# Reshaping a nanobody's grip on the flagellar protein FlbD

The target is FlbD, a flagellar protein from the Terrabacteria group; the chain shown may be one domain of it. The binder is a nanobody, a single antibody domain that reaches its target mainly through three loops, CDR1, CDR2 and CDR3.

Target, FlbD: MIELKRLNGEIYYLNPLLIETVEARPDVVITLITGKKLVVANTLDEVLAAFQSAMRLFTPTQVAWEVFKNTRHES

Starting binder, nanobody: QVQLVESGGGLVQPGRSLRLSCAASGYGIIFIHMAWYRQAPGKQRELVASIILFGPTDYADSVKGRFTISRDNGKNTVYLQMNSLKPEDTAVYYCNVALKKYWGQGTQVTVSS

Here is the predicted structure of the unmutated complex.
Amino acid sequence: MIELKRLNGEIYYLNPLLIETVEARPDVVITLITGKKLVVANTLDEVLAAFQSAMRLFTPTQVAWEVFKNTRHES
Amino acid sequence: QVQLVESGGGLVQPGRSLRLSCAASGYGIIFIHMAWYRQAPGKQRELVASIILFGPTDYADSVKGRFTISRDNGKNTVYLQMNSLKPEDTAVYYCNVALKKYWGQGTQVTVSS
Repeated sequence: MIELKRLNGEIYYLNPLLIETVEARPDVVITLITGKKLVVANTLDEVLAAFQSAMRLFTPTQVAWEVFKNTRHES
Repeated sequence: QVQLVESGGGLVQPGRSLRLSCAASGYGIIFIHMAWYRQAPGKQRELVASIILFGPTDYADSVKGRFTISRDNGKNTVYLQMNSLKPEDTAVYYCNVALKKYWGQGTQVTVSS
């Protein structure tokens, strides 16, 4: 899980494997694999650092790669 | 809007190498998941190699040790280095970002003895 801060100051915990894209406009917008968009108060560097740290805690497991192989999300 | 541009395909002899490139357009967008798929005539599209930002790479058993996926830190660009090519590698290769969501047009790779 990575800890993010919404614009209103609320703390939000996100599974990093659900993240599809991260983009920096004035605000950082995270797009999930579901298509849902989250606007966060974190900087892009903060999001990337949190993501990198979370990925270090994952061993490269079959569970992590199951998202690639078994994603049934129809685009 | 996401646009994918593939390059590097072609006709080569067995044992030779090719390097595929795919540039994903989008100002300030970082894609977490990038992959290469391929589809031979009459077959289903199959995953060849995948890479997660700051995470692991993975490969189909048929290409392990011969193919290497990588990505450019400064660009939304993913690469597939294909060494020791075999006729069985003949296919249209597709770049994919966002877990099967966005696809390139495909680039033909033909390995002919």

Residue numbers count straight along each chain, so the binder's do not follow an antibody numbering scheme. The structures and the binding outcomes here are all computed estimates; none has been measured.

The site on the target is mostly nonpolar. Its helices offer L44, L48, F51, Q52, M55, P60, V63, V67 and T71, its strands offer E20 to A24, and its loops add I19, F58 and T59. In the starting model, CDR1 lies along the strand: the binder's G28, I30 and I32 form backbone-to-backbone hydrogen bonds with the target's A24, V22 and E20. CDR2 places L53 and F54 on the target's F51, and P56 on P60. In CDR3, L99 meets V67, while K101 forms a salt bridge with E20.

Each step below tests one or more swaps on the parent, meaning the best design so far. Before reading each outcome, try to guess it from the residues involved.

## H33F and G55L

The first step changes CDR1 and CDR2 together. In the parent, the binder's H33 only grazes the target's I19, and G55, with no side chain to offer, sits lightly against M55.

The H33F, G55L variant's affinity probably rises above the parent's, so both swaps carry forward. L55 now packs against the target's M55 and P60, whereas F33 finds no lasting contact. The binder also shifts, losing the G28 hydrogen bond to A24. The added nonpolar surface at 55 is a likely contributor, though the two swaps are not separated.

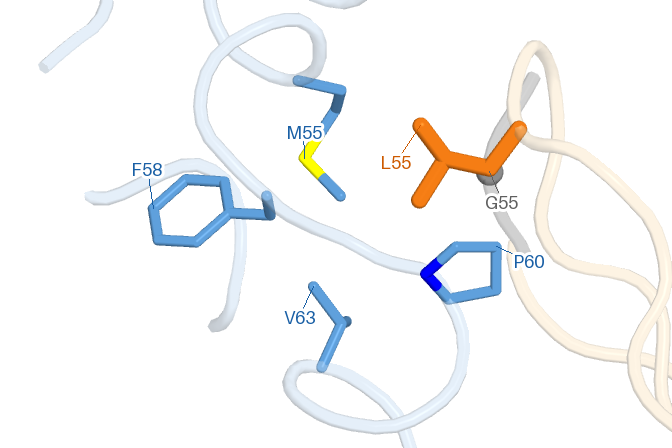
Close-up of G55L, with the old residue in gray, the new one in orange and the target's M55, F58, P60 and V63 in blue. These views use one predicted model apiece and draw its polar contacts as dashes; the text follows the consensus of the predictions, so the two can differ.

## I32L, L53V and Y102R

The parent's I32 packs against the target's I19, E20 and F51 and shares a backbone hydrogen bond with E20. L53 lies lightly against L48 and F51, and Y102 lightly against E20.

Predicted binding by the I32L, L53V, Y102R variant trails the parent's, and the parent stays. L32 keeps I19 and F51 and adds V22, but loses E20 and the backbone bond. V53 has only a light touch on F51, and R102 has no steady contact. The pose shifts, F33 gains L17, F51 and V63, and K101 loses its salt bridge with E20. Losing that charge pairing probably hurts, but three swaps share the result.

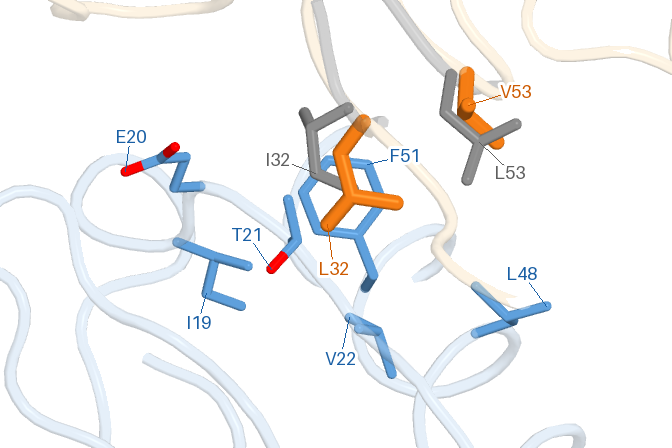
Close-up of I32L and L53V beside the target's I19, E20, T21, V22, L48 and F51.

## F54L and K100R

Here the parent's F54, in CDR2, packs against the target's L48, F51 and Q52. K100, in CDR3, rests on F68.

Once F54L and K100R are made, the binder is predicted to grip the target more loosely than the parent does, so neither is kept. L54 holds only Q52, and R100 comes close to the target's R72, a like charge. Contacts from I30 to L48, and from L55 and P56 to P60, also disappear. Leucine's lack of an aromatic ring and the nearby positive charges may both count against the pair.

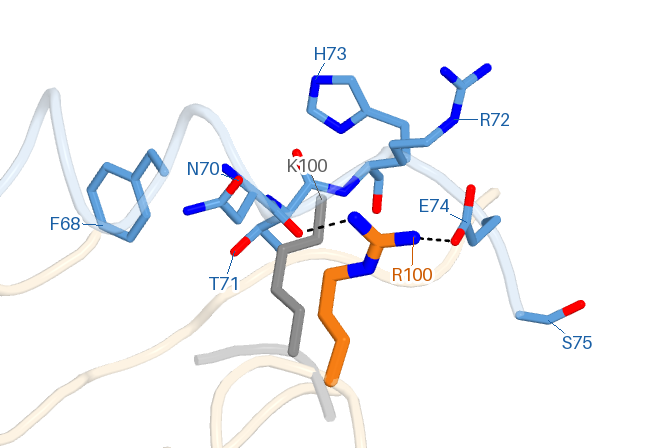
Close-up of K100R beside the target's F68, N70, T71, R72, H73, E74 and S75.

## F54Y, L55Y and D58N

This step works entirely in CDR2. The parent's F54 packs against the target's L48, F51 and Q52, L55 against M55 and P60, and D58 hydrogen-bonds to T61.

Should F54Y, L55Y and D58N be adopted, the target is predicted to be held more tightly, and all three swaps enter the parent. Y54 keeps the same three neighbors. Y55 keeps M55 and P60, adds F58 and V63, and its side chain hydrogen-bonds to the backbone of F58 and T59. N58 loses the T61 bond, and two other contacts go: I52 with V63 and P56 with P60. Tyrosine probably suits position 55 because it joins an aromatic ring to a polar group, although the gain belongs to the trio.

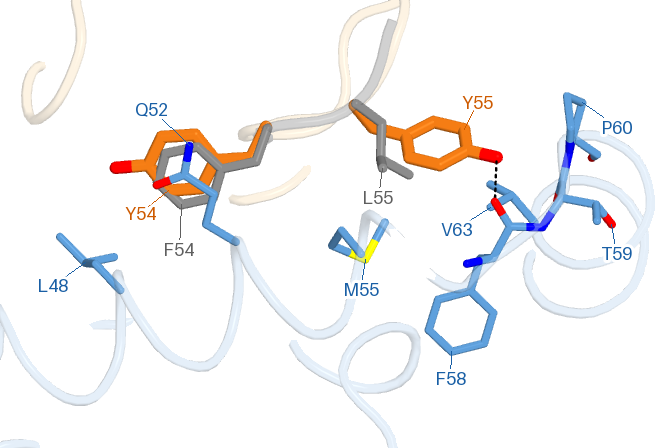
Close-up of L55Y and F54Y beside the target's L48, Q52, M55, F58, T59, P60 and V63.

## I30G and F31S

Both swaps fall in CDR1. The parent's I30 packs against the target's L44 and L48 and shares a backbone hydrogen bond with V22; its neighbor F31 packs against T21.

When you put I30G and F31S into the binder, predicted affinity for the target falls sharply, and the parent is unchanged. The model does not settle on a reliable placement, so there are no new contacts to compare. Glycine has no side chain and serine's is small and polar, so lost nonpolar surface is a reasonable suspicion.

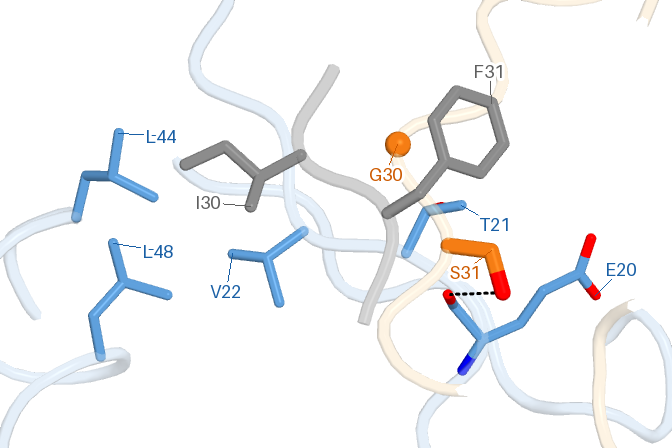
Close-up of I30G and F31S beside the target's E20, T21, V22, L44 and L48.

## I30V, I32L and Y55S

The parent's I30 covers L44 and L48, and I32 covers I19, E20 and F51; each also has its backbone bond to the strand. Y55 packs against M55, F58, P60 and V63 and bonds to the backbone of F58 and T59.

The I30V, I32L, Y55S variant's affinity probably sinks far below the parent's, and the swaps are dropped. V30 keeps the bond to V22 but neither leucine. L32 gains V22 while losing E20 and its backbone bond. S55 merely brushes R56. The pose shifts, and Y54 loses all its packing, despite new contacts from F33 to F51 and from A35 and Y37 to F68. Serine is probably too small to replace tyrosine's contacts, but the blame cannot be divided.

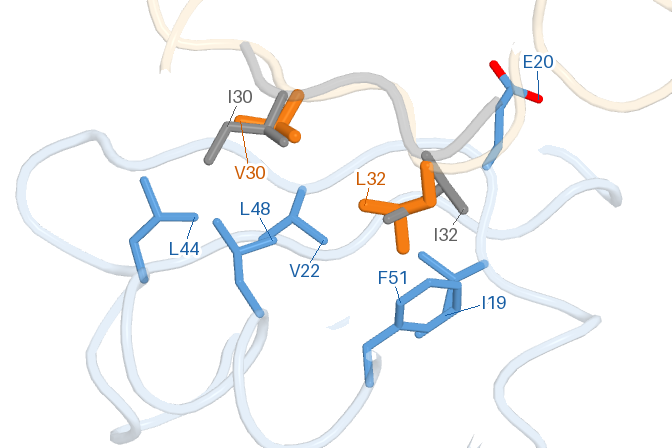
Close-up of I32L and I30V beside the target's I19, E20, V22, L44, L48 and F51.

## F31T, I32L and I52L

The parent's F31 packs against the target's T21, and I32 against I19, E20 and F51 with its backbone bond to E20. I52, in CDR2, lies lightly near M55 and V63.

Predicted binding by the F31T, I32L, I52L variant trails the parent's by a wide margin; the parent stands. T31 has only slight contact with E20 and T21. L32 retains I19, F51 and the backbone bond, but not its packing on E20. L52 actually gains firm contact with F51 and M55, and L47 gains F68. Threonine's smaller side chain may cost something, yet these contacts do not explain so large a drop.

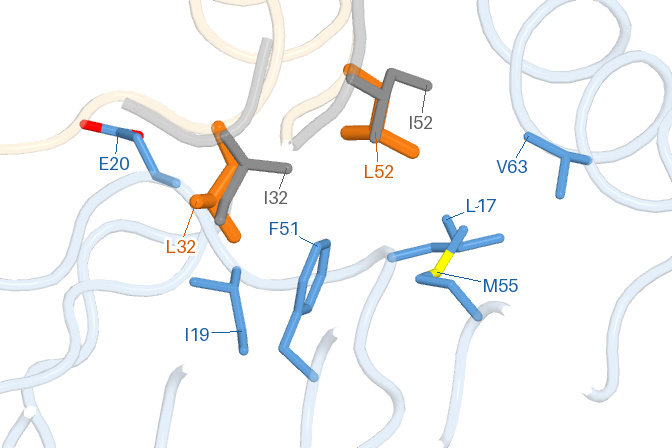
Close-up of I32L and I52L beside the target's L17, I19, E20, F51, M55 and V63.

## Y54F and K101D

The parent's Y54 packs against the target's L48, F51 and Q52. K101, in CDR3, makes the salt bridge with E20.

Once Y54F and K101D are made, the binder is expected to grip the target far more loosely than the parent does, and both are rejected. F54 keeps all three neighbors. D101 has no steady contact, although K100 takes up a salt bridge with E20. Aspartate carries the same negative charge as E20, so it is the likelier source of trouble, but the swaps are not tested apart here.

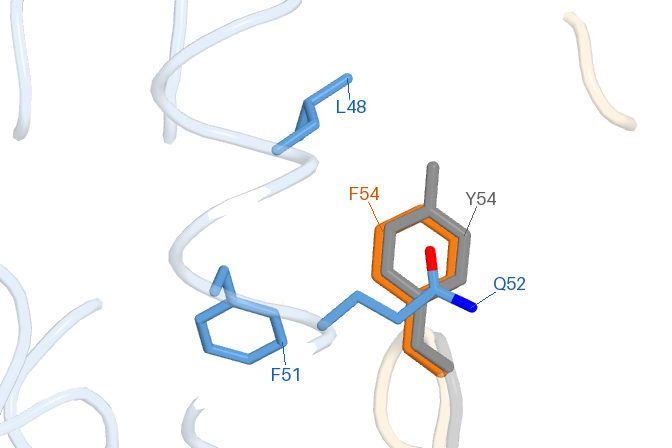
Close-up of Y54F beside the target's L48, F51 and Q52.

## I52S, L53M and Y55M

All three positions are in CDR2. The parent's I52 lightly meets M55 and V63, L53 packs against F51, and Y55 spans M55, F58, P60 and V63 with its bonds to the backbone of F58 and T59.

Should I52S, L53M and Y55M be adopted, the target is predicted to be held much more weakly, so the parent remains. No dependable pose emerges, leaving the new contacts unknown. Methionine is nonpolar but has neither an aromatic ring nor a hydroxyl, which may matter at 55.

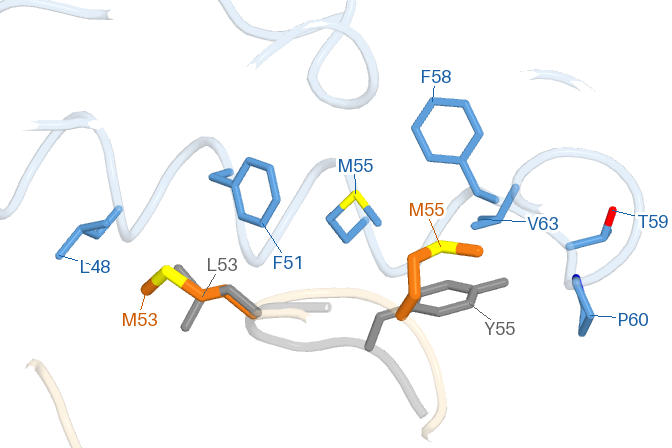
Close-up of Y55M and L53M, with the variant laid onto the earlier design's pose, beside the target's L48, F51, M55, F58, T59, P60 and V63.

## I32V and Y55V

The parent's I32 packs against I19, E20 and F51 and bonds through its backbone to E20. Y55 has the broad contacts and two backbone-directed bonds described above.

When you put I32V and Y55V into the binder, predicted affinity for the target falls steeply, and neither swap is retained. V32 preserves every listed contact of I32. V55 keeps M55, P60 and V63 but loses F58 and both hydrogen bonds, while I52 regains V63 and P56 regains P60. The loss of tyrosine's polar group and ring is a plausible cause, though V32 cannot be cleared.

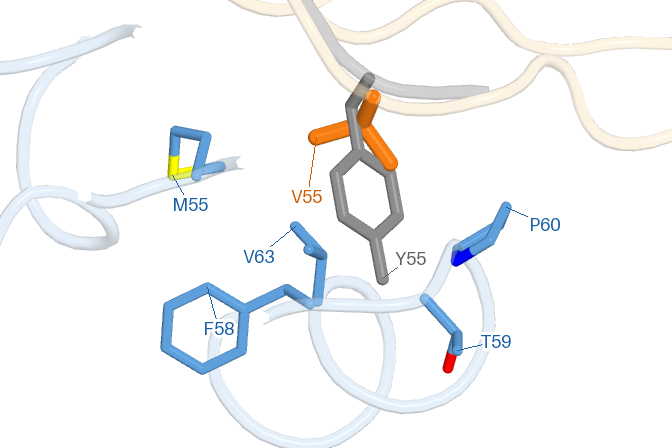
Close-up of Y55V beside the target's M55, F58, T59, P60 and V63.

## Y55W and K101I

Y55 again brings packing and hydrogen bonds in the parent, and K101 brings the salt bridge with the target's E20.

The Y55W, K101I variant's affinity probably sinks far below the parent's, and the parent is kept. W55 packs against M55, F58, T59, P60 and V63, but the bonds to the backbone of F58 and T59 are gone. I101 only skims E20. Isoleucine has no charge to pair with glutamate, which probably contributes; the two losses remain entangled.

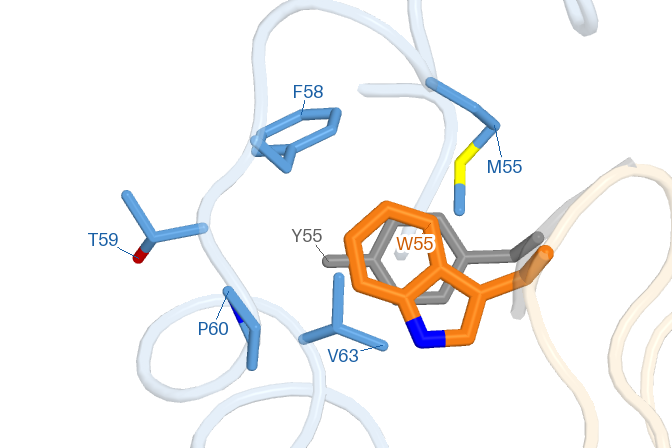
Close-up of Y55W beside the target's M55, F58, T59, P60 and V63.

## I52W and Y54K

The parent's I52 sits lightly near M55 and V63, while Y54 packs against L48, F51 and Q52.

Predicted binding by the I52W, Y54K variant trails the parent's, so the swaps go no further. W52 gains wide contact with L17, F51, M55, V63 and V67. K54 loses its packing and keeps only a hydrogen bond from its own backbone to Q52. L53 adds L48 and Q52, while Y55 exchanges its bonds at F58 and T59 for one to the backbone of Q52, and no longer packs on F58. A charged lysine is probably a poor substitute for an aromatic ring beside L48 and F51.

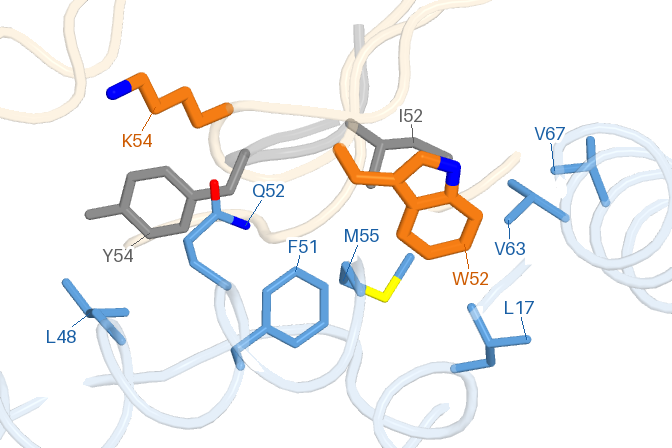
Close-up of I52W and Y54K beside the target's L17, L48, F51, Q52, M55, V63 and V67.

## Y54F and Y55G

These neighbors supply much of the parent's CDR2 contact: Y54 with L48, F51 and Q52, and Y55 with M55, F58, P60 and V63 plus its two hydrogen bonds.

Once Y54F and Y55G are made, the binder is predicted to grip the target more loosely than the parent does, and it is not carried on. F54 keeps F51 and Q52, but G55 has only a faint contact with M55. The pose shifts, bringing F33 to E20, A35 to F68 and L47 to W65. Glycine's missing side chain likely accounts for part of the loss.

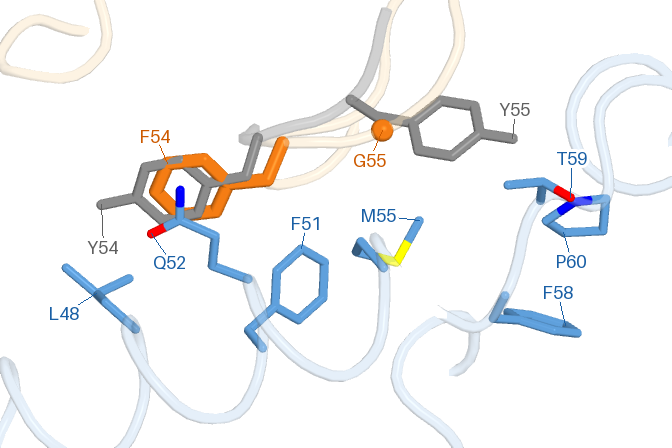
Close-up of Y54F and Y55G beside the target's L48, F51, Q52, M55, F58, T59 and P60.

## G28F, I32T and A98Q

The parent's G28 lies lightly near V22, E23 and A24. I32 has its usual packing and backbone bond, and A98, in CDR3, packs against E20.

Should G28F, I32T and A98Q be adopted, the target is predicted to be held far more weakly, and the parent persists. F28 still makes only light contact, with E23 and A24. T32 keeps the old contacts and adds side-chain hydrogen bonds to the backbone of I19 and E20; Q98 adds T21, and Y27 adds R25. K101, however, loses its salt bridge. That loss may matter, but the contacts as a whole do not account for the size of the fall.

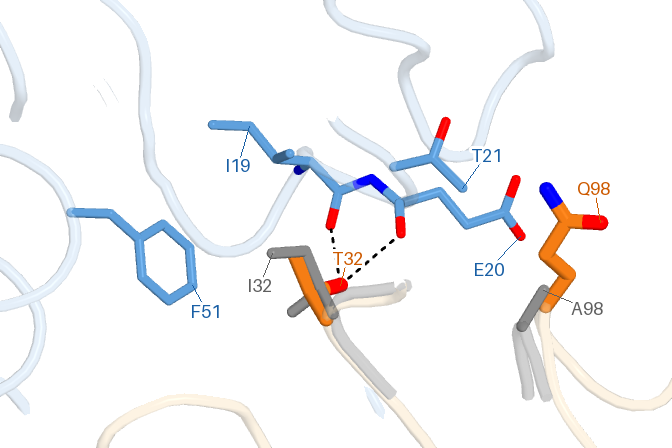
Close-up of I32T and A98Q beside the target's I19, E20, T21 and F51.

## Y54F, Y55G and L99Y

This step repeats two CDR2 swaps and adds one in CDR3, where the parent's L99 packs against V67 and T71. Y54 and Y55 start with the contacts already described.

When you put Y54F, Y55G and L99Y into the binder, predicted affinity for the target falls, and the parent holds its place. F54 keeps L48, F51 and Q52, while G55 barely meets M55. Y99 reaches I33, V67, N70 and T71, and P56 gains V63. The larger side chain at 99 widens contact, but apparently not enough to make up for the missing one at 55.

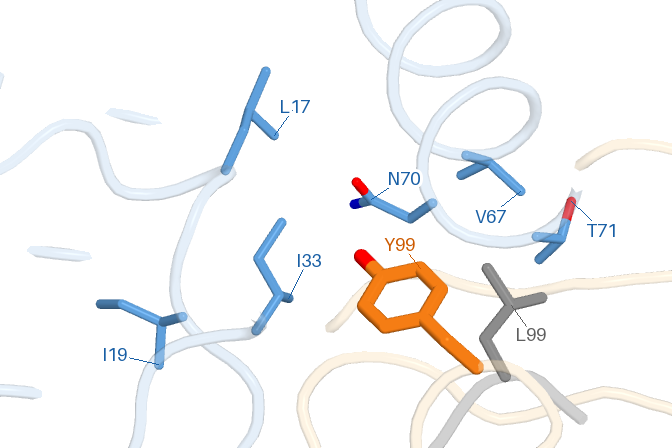
Close-up of L99Y beside the target's L17, I19, I33, V67, N70 and T71.

## I30L, I32W and Y54S

The parent's I30 packs against L44 and L48, I32 against I19, E20 and F51, and Y54 against L48, F51 and Q52. Both isoleucines also hold the strand through their backbones.

The I30L, I32W, Y54S variant's affinity probably sinks far below the parent's, and all three swaps are discarded. The modelled placement is too uncertain to read contacts from. Tryptophan is much bulkier than isoleucine, and serine lacks an aromatic ring, so either could be harmful.

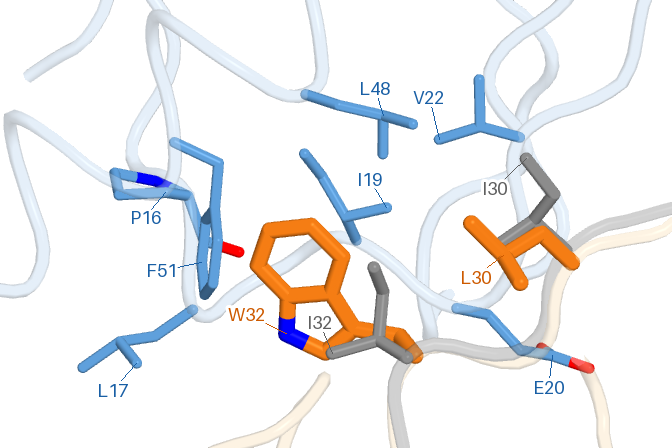
Close-up of I32W and I30L beside the target's P16, L17, I19, E20, V22, L48 and F51.

## I32N and L99I

I32 again packs against I19, E20 and F51 in the parent, with its backbone bond to E20. L99 packs against V67 and T71.

Predicted binding by the I32N, L99I variant trails the parent's by a large margin, so the parent stays. I99 keeps both neighbors. N32 retains the backbone bond and F51, and its side chain bonds to the backbone of I19, but it no longer packs on I19 or E20. Y54 gains M55. Replacing a nonpolar side chain with a polar one is the likelier problem, though L99I is not ruled out.

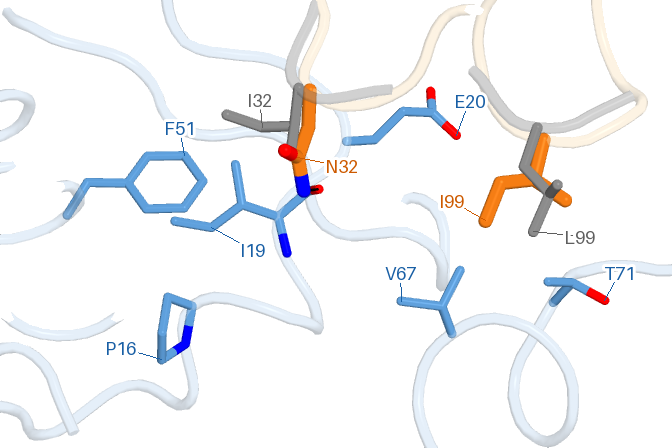
Close-up of I32N and L99I beside the target's P16, I19, E20, F51, V67 and T71.

## I30L and K101E

The parent's I30 packs against L44 and L48 and pairs through its backbone with V22. K101 is salt-bridged to E20.

Once I30L and K101E are made, the binder is expected to grip the target far more loosely than the parent does, and neither is adopted. L30 keeps the backbone bond and L48 but loses L44. E101 has no steady contact. Y27 gains a hydrogen bond from its backbone to R25, and L99 gains N70. Putting a negative side chain near E20 is probably unfavorable, with the change at 30 a possible second cost.

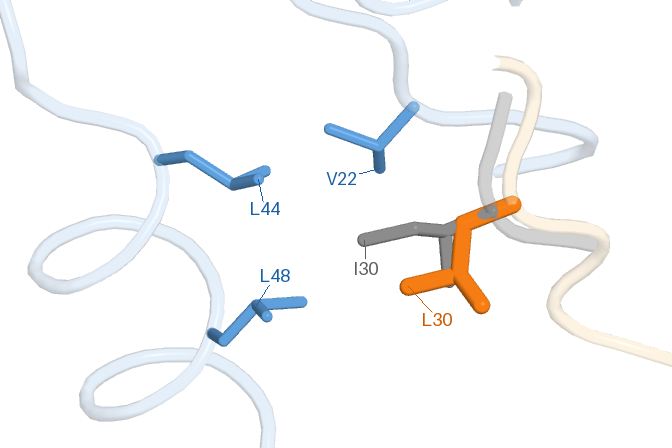
Close-up of I30L beside the target's V22, L44 and L48.

## The best design

The overall best is the parent set by F54Y, L55Y and D58N, which also carries H33F. It is predicted to bind far more strongly than the start, with moderate confidence in its modelled interface.

Final binder, nanobody: QVQLVESGGGLVQPGRSLRLSCAASGYGIIFIFMAWYRQAPGKQRELVASIILYYPTNYADSVKGRFTISRDNGKNTVYLQMNSLKPEDTAVYYCNVALKKYWGQGTQVTVSS

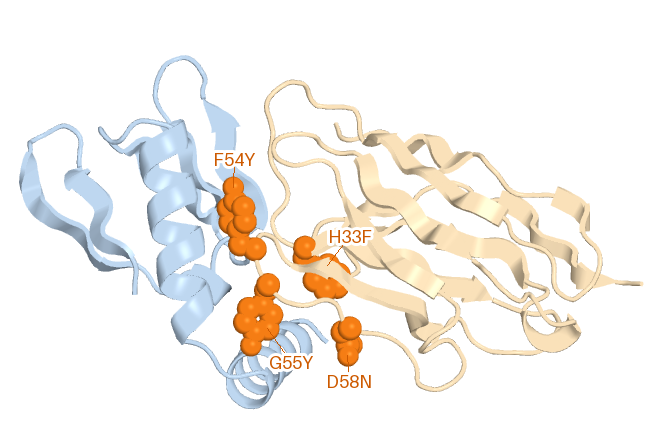
The whole final complex, with the target in pale blue, the binder in pale orange and the side chains that differ from the start as orange spheres.

## What this target wants from a binder

The predictions favor a binder that combines nonpolar packing with a few well-placed polar contacts. In CDR1, keep isoleucine at 30 and 32, where it faces L44 and L48, and I19, E20 and F51. Every replacement tried at either position sits in a weaker predicted design, even when the backbone bond survives, but none was tested alone. Phenylalanine at 31 adds packing on T21.

In CDR2, tyrosine at 55 is the best-supported choice: it packs on M55, F58, P60 and V63 and bonds to the backbone of F58 and T59. Serine, methionine, valine, tryptophan and glycine there all appear in weaker designs, always alongside other swaps. At 54, favor an aromatic side chain against L48, F51 and Q52; tyrosine and phenylalanine can pack alike, so the hydroxyl's value is unclear. Leucine at 53 suits F51.

In CDR3, keep lysine at 101 to pair with E20, and avoid acidic residues there. Leucine at 99 fits V67 and T71, and a larger side chain brings no demonstrated benefit. More contact is not enough by itself: several variants gain neighbors and are still predicted to bind less well.